A nanobody against a HigB family toxin

The surface this binder covers lies at the N-terminal end of a Duganella HigB family toxin, part of a type II toxin-antitoxin system. It comprises a short strand and two helices, where small hydrophobic patches sit among charged side chains. The binder is a 126-residue nanobody that approaches through its CDR1 and CDR3 loops. All structures and binding effects here are predicted by computer, and none is measured in a laboratory.

Target sequence: MRLVSLKVLKDFCSRRPDASGSVRQWAQRIDSITPGNFSELRSFFGSVDHISPFTVFNLGGNKFRLIATVHYASGAVFIRWMLTHAEYDKWTRRYLQGKIKK

Starting nanobody: QVQLQESGGGLVMTGGSLRLSCAVSGRTFNIGAAAWFRQAPGKEREFVSGMDLSGGTTYSADSVKDRFTISRDKTKNTVYLQMNSLKPEDTAVYYCAAGLYWLDDYYDSEDLYLYWGQGTQVTVSS

Predicted structure:
């Protein structure tokens, strides 16, 4: 799939170089697949959640969360956030409060 | 689905020159960085030279910076390593690598690069 907003990953890995290997492994897999829907996407990853309108990927054995909007028809992944586990806990509270711009 | 194929390696005398080529094929729309690494027998693989494909910025390891130049041809989708004033210590297998983006303080780390070629042998004789 085509990756959009790679700057999000670049900026995160600049402050957290320990994420670079996990981002590489995720990117290799996402680059090699063309899933038609979430169910098919989920079959390629050990852990992935749908939190409408977002798809949440687990990276680095649960250390990191990549939050994206996946456009199956165009084959594109729009990267919205790259977060540590602690940052993701804050994000989910904000999501449930309706404070996350969709 | 990105493939890298190196060519241009071989045997050369000390002081000679070689130009390595790396043909990049497949779905390249996520690629924003390229680099050359090398591995001598019994040694760890090491960074040689790299390029930010978005801005054209280049960087070479101190041991080669005055002698080796990375470049690219966008129309041929090919990355080059021009190697001049070759020394016996330059003898190694040379690998082309491609990644998503360039990191100014991390470009020499192998884990930045998603795709790797099979390598091409360079042998510098005295």

Residues are numbered sequentially along each chain, without an antibody numbering scheme. Each round makes substitutions in the nanobody, starting from the best design so far, and is judged against that design.

The first round makes L100Y in CDR3, and the variant ranks lower. Leucine rests against the toxin's L6 and A27, whereas the tyrosine variant has no reliable predicted placement. A large ring with a polar tip may fit this hydrophobic patch poorly.

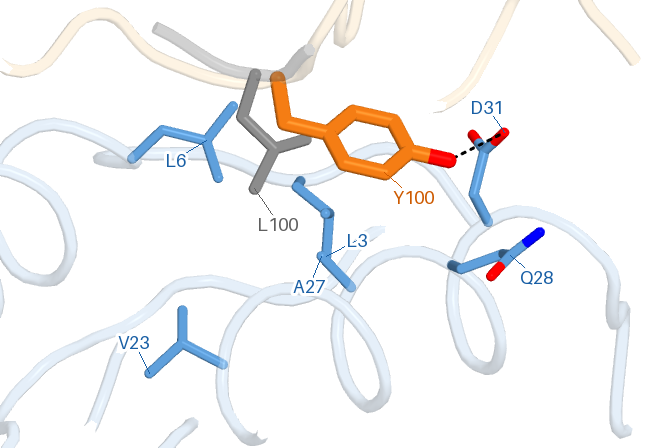
L100Y near the toxin's L6 and A27, with the old side chain gray, the new one orange and target residues blue. Throughout, dashed lines are the polar contacts of just the one model drawn; the text follows the consensus of the predictions, so the two can differ.

The next round, D111T/Y115R in CDR3, underperforms in silico. Originally D111 lies against the toxin's G21, and Y115 hydrogen-bonds to its D31. Arginine could in principle pair with that aspartate, but no dependable complex emerges, and the two substitutions cannot be judged separately.

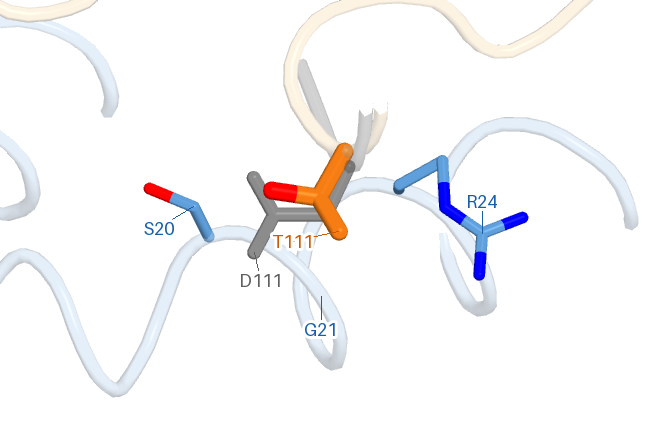
D111T beside the toxin's S20, G21 and R24, with the variant laid onto the earlier pose.

In CDR1, R27K/F29K is less likely to bind, by the model. R27 hydrogen-bonds to the backbone of the toxin's D31, and F29 leans on its R2. With two lysines, the binder's position becomes uncertain. Either the lost arginine bond or the exchange of a ring for a positive charge could be responsible.

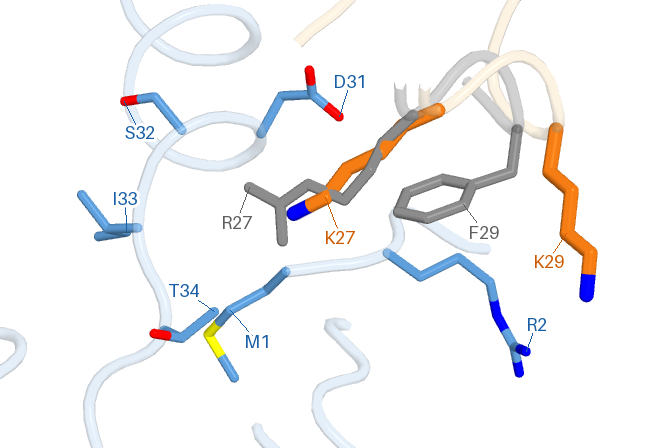
R27K/F29K with the toxin's M1, R2 and D31.

Y106R, in CDR3, comes out ahead in the prediction and becomes the best design so far. Tyrosine lies against the toxin's P17 and S20, while arginine ends up near its R24, a like charge that does not explain the gain. However, the whole binder shifts. Its D52 forms a salt bridge with the toxin's K10, and its L103 reaches V23 and R24, although contacts with the toxin's L6, L9 and G21 disappear. The benefit may come from this rearrangement.

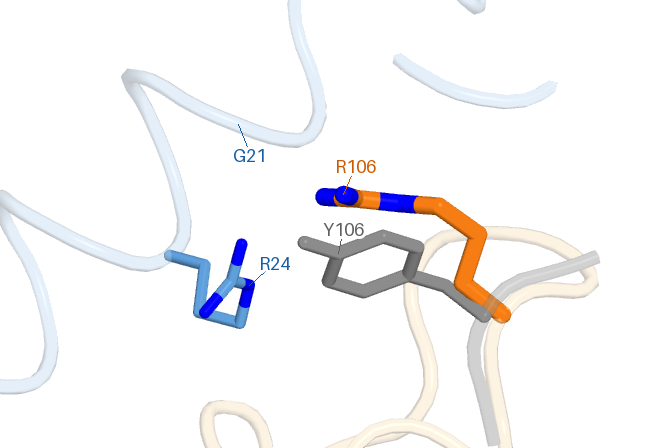
Y106R near the toxin's G21 and R24, with the old binder laid onto the new pose.

With R106 carried forward, F29K alone in CDR1 is inferior by the score. Phenylalanine covers the toxin's M1 and R2, but lysine touches only R2, and the binder's D104 also leaves the toxin's S20. A ring can lie along methionine and arginine side chains, whereas lysine probably offers less nonpolar surface and some charge repulsion.

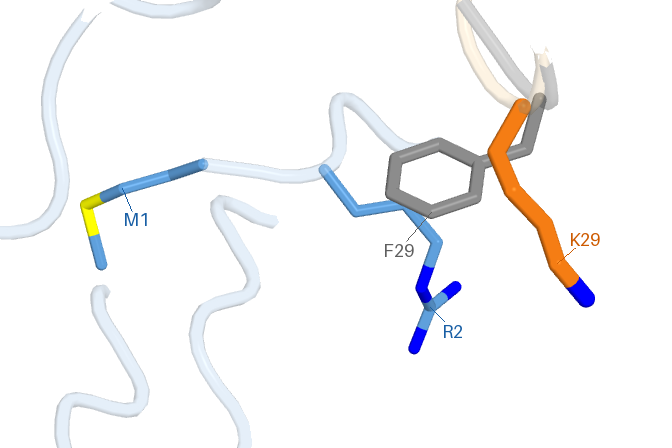
F29K beside the toxin's M1 and R2.

D108Y, in CDR3, ranks about level and is not kept. Neither side chain touches the toxin consistently, which fits the indifference to so different a residue.

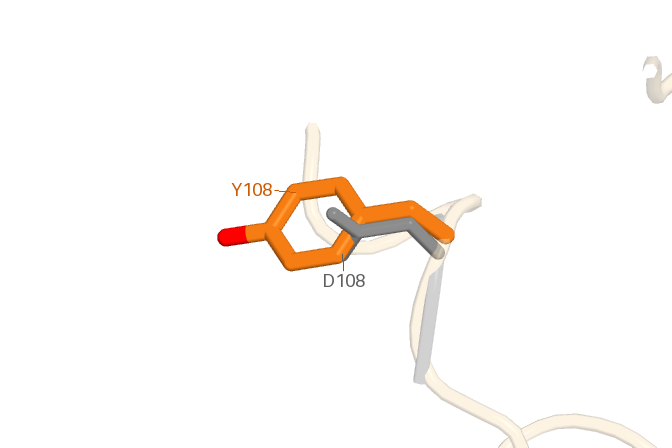
D108Y, with no target residue close enough to draw.

L114E, also in CDR3, roughly ties in the prediction, so leucine stays. Glutamate preserves the packing against the toxin's Q28 and adds a hydrogen bond to it, while the binder's D104 loses touch with the toxin's S20. A new hydrogen bond need not pay, perhaps because both partners must give up bonds to water.

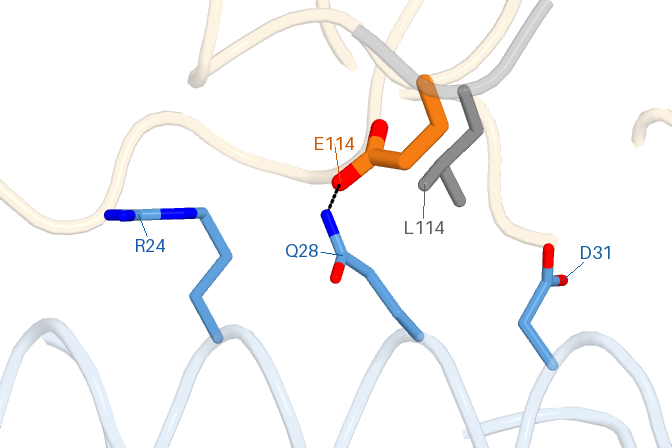
L114E with the toxin's R24, Q28 and D31.

The CDR1 pair F29R/N30D ranks far lower. F29 covers the toxin's M1 and R2, while N30 hydrogen-bonds to the backbone of its M1 and L3 and to its D31. The variant cannot be placed with confidence. Each substitution would bring like charges together, arginine by the toxin's R2 and aspartate by its D31, so both are suspects.

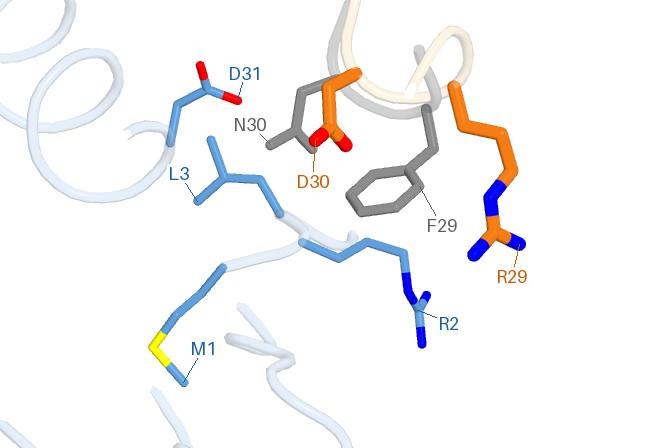
F29R/N30D near the toxin's M1, R2, L3 and D31, with the variant laid onto the earlier pose.

N30Y, in the same loop, is much less likely to bind, by the model, and again yields no trustworthy complex. Asparagine's compact amide can both donate and accept hydrogen bonds, which suits the toxin's exposed backbone and D31. Tyrosine is probably too bulky to reproduce that arrangement, and the aspartate tried earlier lacks the donor.

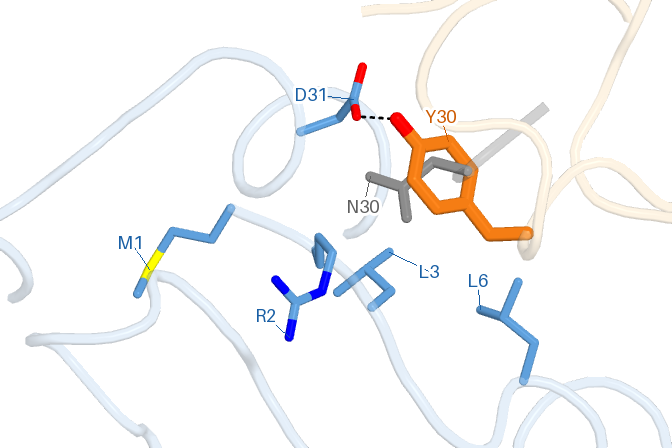
N30Y among the toxin's M1, R2, L3 and D31.

Back in CDR3, Y101F outperforms the best design so far in silico and replaces it. Tyrosine only grazes the toxin's L6 and K10, whereas phenylalanine settles against L9, K10 and C13. Removing the hydroxyl plausibly lets the ring sit better on this largely nonpolar helix surface. The binder shifts again: R106 touches the toxin's P17 and hydrogen-bonds to its S20, and L114 meets its R24. The D52 salt bridge is lost, as are L103's contacts with the toxin's V23 and R24.

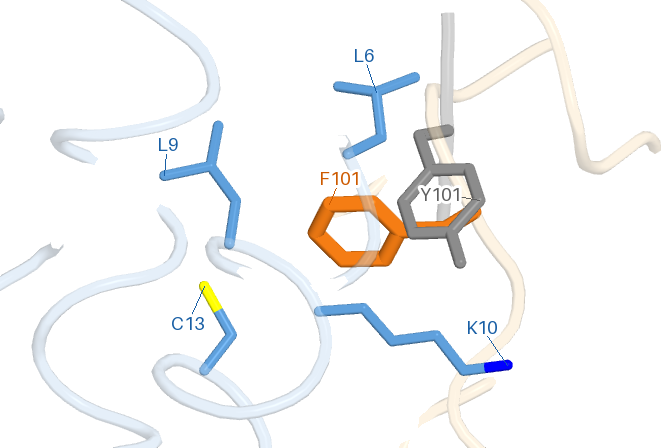
Y101F with the toxin's L6, L9, K10 and C13.

On the design carrying F101 and R106, Y115K in CDR3 comes out behind in the prediction. Tyrosine hydrogen-bonds to the toxin's D31, but lysine hardly reaches it despite the opposite charge, and neighbouring L114 loses the toxin's A27. A rigid ring may position a hydrogen-bond donor better than a flexible chain does.

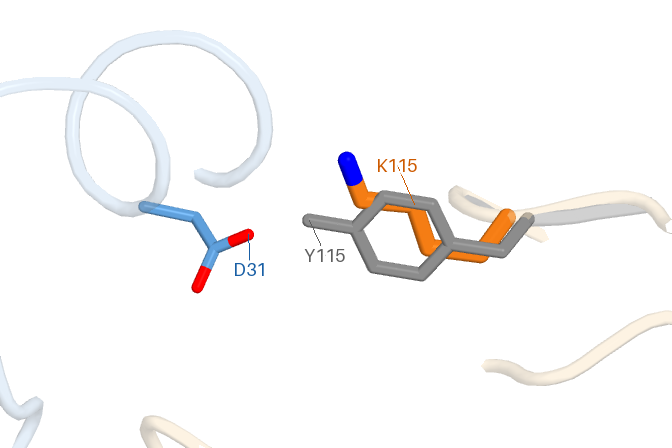
Y115K beside the toxin's D31.

The CDR3 pair D108Y/Y113S is superior by the score, and both substitutions are kept. Position 108 still makes no lasting contact. Y113 merely brushes the toxin's R24, and serine brushes R24 and Q28. Elsewhere, D111 and L112 come to rest on the toxin's S20, while F101, L103 and R106 lose its C13, K10 and P17, respectively. A smaller residue at 113 may let the loop settle differently. D108Y alone was neutral, but on an earlier design, so the credit remains uncertain.

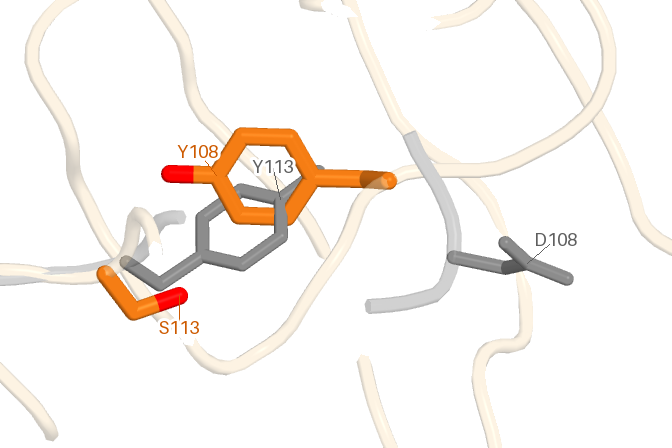
D108Y/Y113S, with no target residue close enough to draw.

D111N/S113Y, which restores that CDR3 tyrosine, ranks lower. Position 111 keeps its backbone hydrogen bond to the toxin's R24, which Y113 only skims, but both 111 and 112 leave its S20. The binder gains contacts with the toxin's K10, C13 and D31 backbone, evidently without making up the difference. This round cannot apportion the loss between its substitutions.

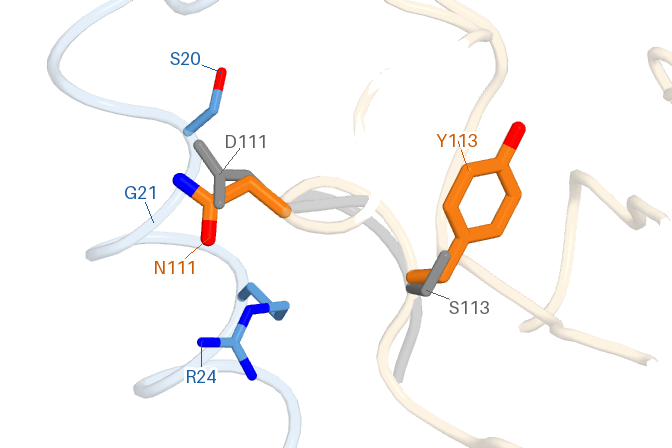
D111N/S113Y near the toxin's S20, G21 and R24.

D111N by itself also underperforms in silico. The backbone bond to the toxin's R24 survives, but the packing on S20 does not. F101 regains the toxin's C13, while L103 loses its S14. Since asparagine is nearly the same size as aspartate, the negative charge near the toxin's R24 may be what matters. The earlier threonine lacks that charge too.

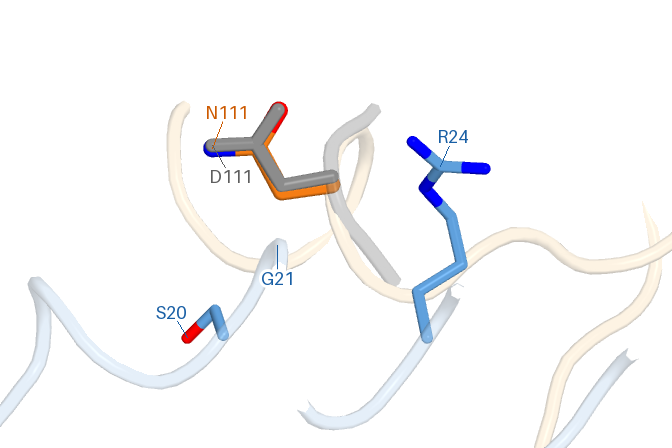
D111N with the toxin's S20, G21 and R24.

L100T, in CDR3, falls far behind in the prediction. Leucine spans the toxin's L6 and A27, but the shorter, more polar threonine reaches only A27. L114 also loses A27, and L103 trades the toxin's S14 for K10. Taken with L100Y, this suggests a site that needs a medium-sized hydrophobic residue.

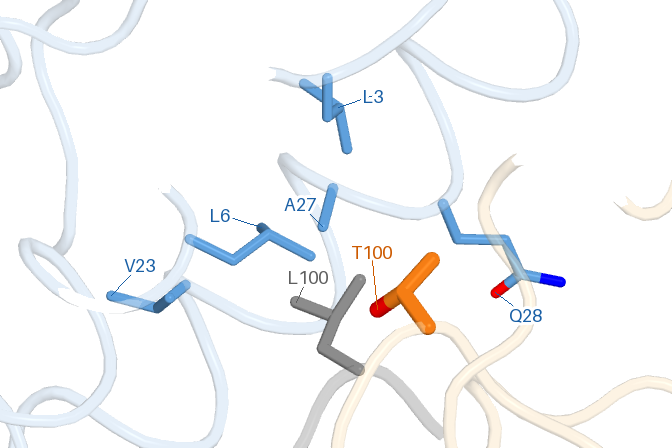
L100T among the toxin's L3, L6, V23 and A27.

Y115L, in CDR3, is markedly inferior by the score. Leucine cannot supply tyrosine's hydrogen bond to the toxin's D31, and no convincing complex is predicted. With the lysine and arginine variants also behind, both the ring and its hydroxyl may contribute.

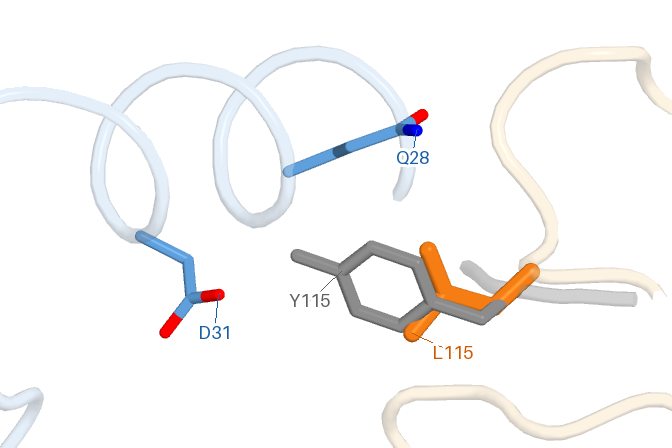
Y115L near the toxin's Q28 and D31.

The best design overall carries Y101F/Y106R/D108Y/Y113S. It ranks far higher than the starting nanobody, and its interface is predicted with confidence.

Final nanobody: QVQLQESGGGLVMTGGSLRLSCAVSGRTFNIGAAAWFRQAPGKEREFVSGMDLSGGTTYSADSVKDRFTISRDKTKNTVYLQMNSLKPEDTAVYYCAAGLFWLDDRYYSEDLSLYWGQGTQVTVSS

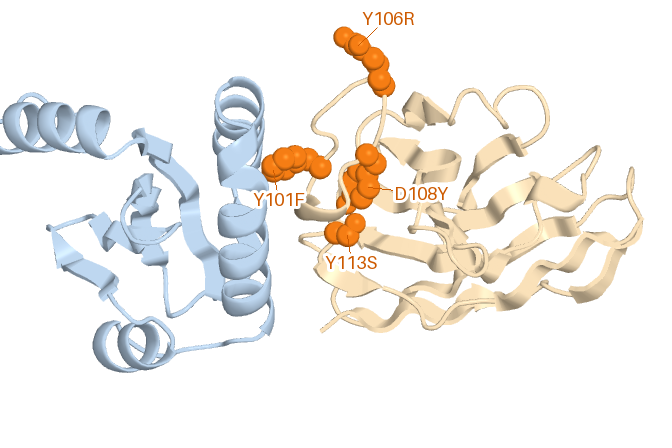
The final complex, with the toxin pale blue, the nanobody pale orange and the substituted side chains as orange spheres.

At the toxin's N-terminus, the predictions favor an aromatic ring at binder position 29, over M1 and R2, and a small amide at 30, bonding to the backbone and D31. Along the helices they favor hydrophobic residues that fit closely: leucine at 100 on the toxin's L6 and A27, and phenylalanine at 101 on its L9 and K10. The binder's L103, never varied, covers C13 and S14. They also favor aspartate at 111, by the toxin's S20 and R24, and tyrosine at 115, bonding to its D31. Position 114, on the toxin's Q28, accepts leucine or glutamate. Arginine at 106 and the Y108/S113 pair seem to help indirectly, by adjusting how the binder sits.

The predictions argue against positive charge at 29, bulk or acidity at 30, a much larger or smaller polar residue at 100, and removing the charge at 111. They also discourage giving up Y115, even for a basic residue that looks complementary to the toxin's D31.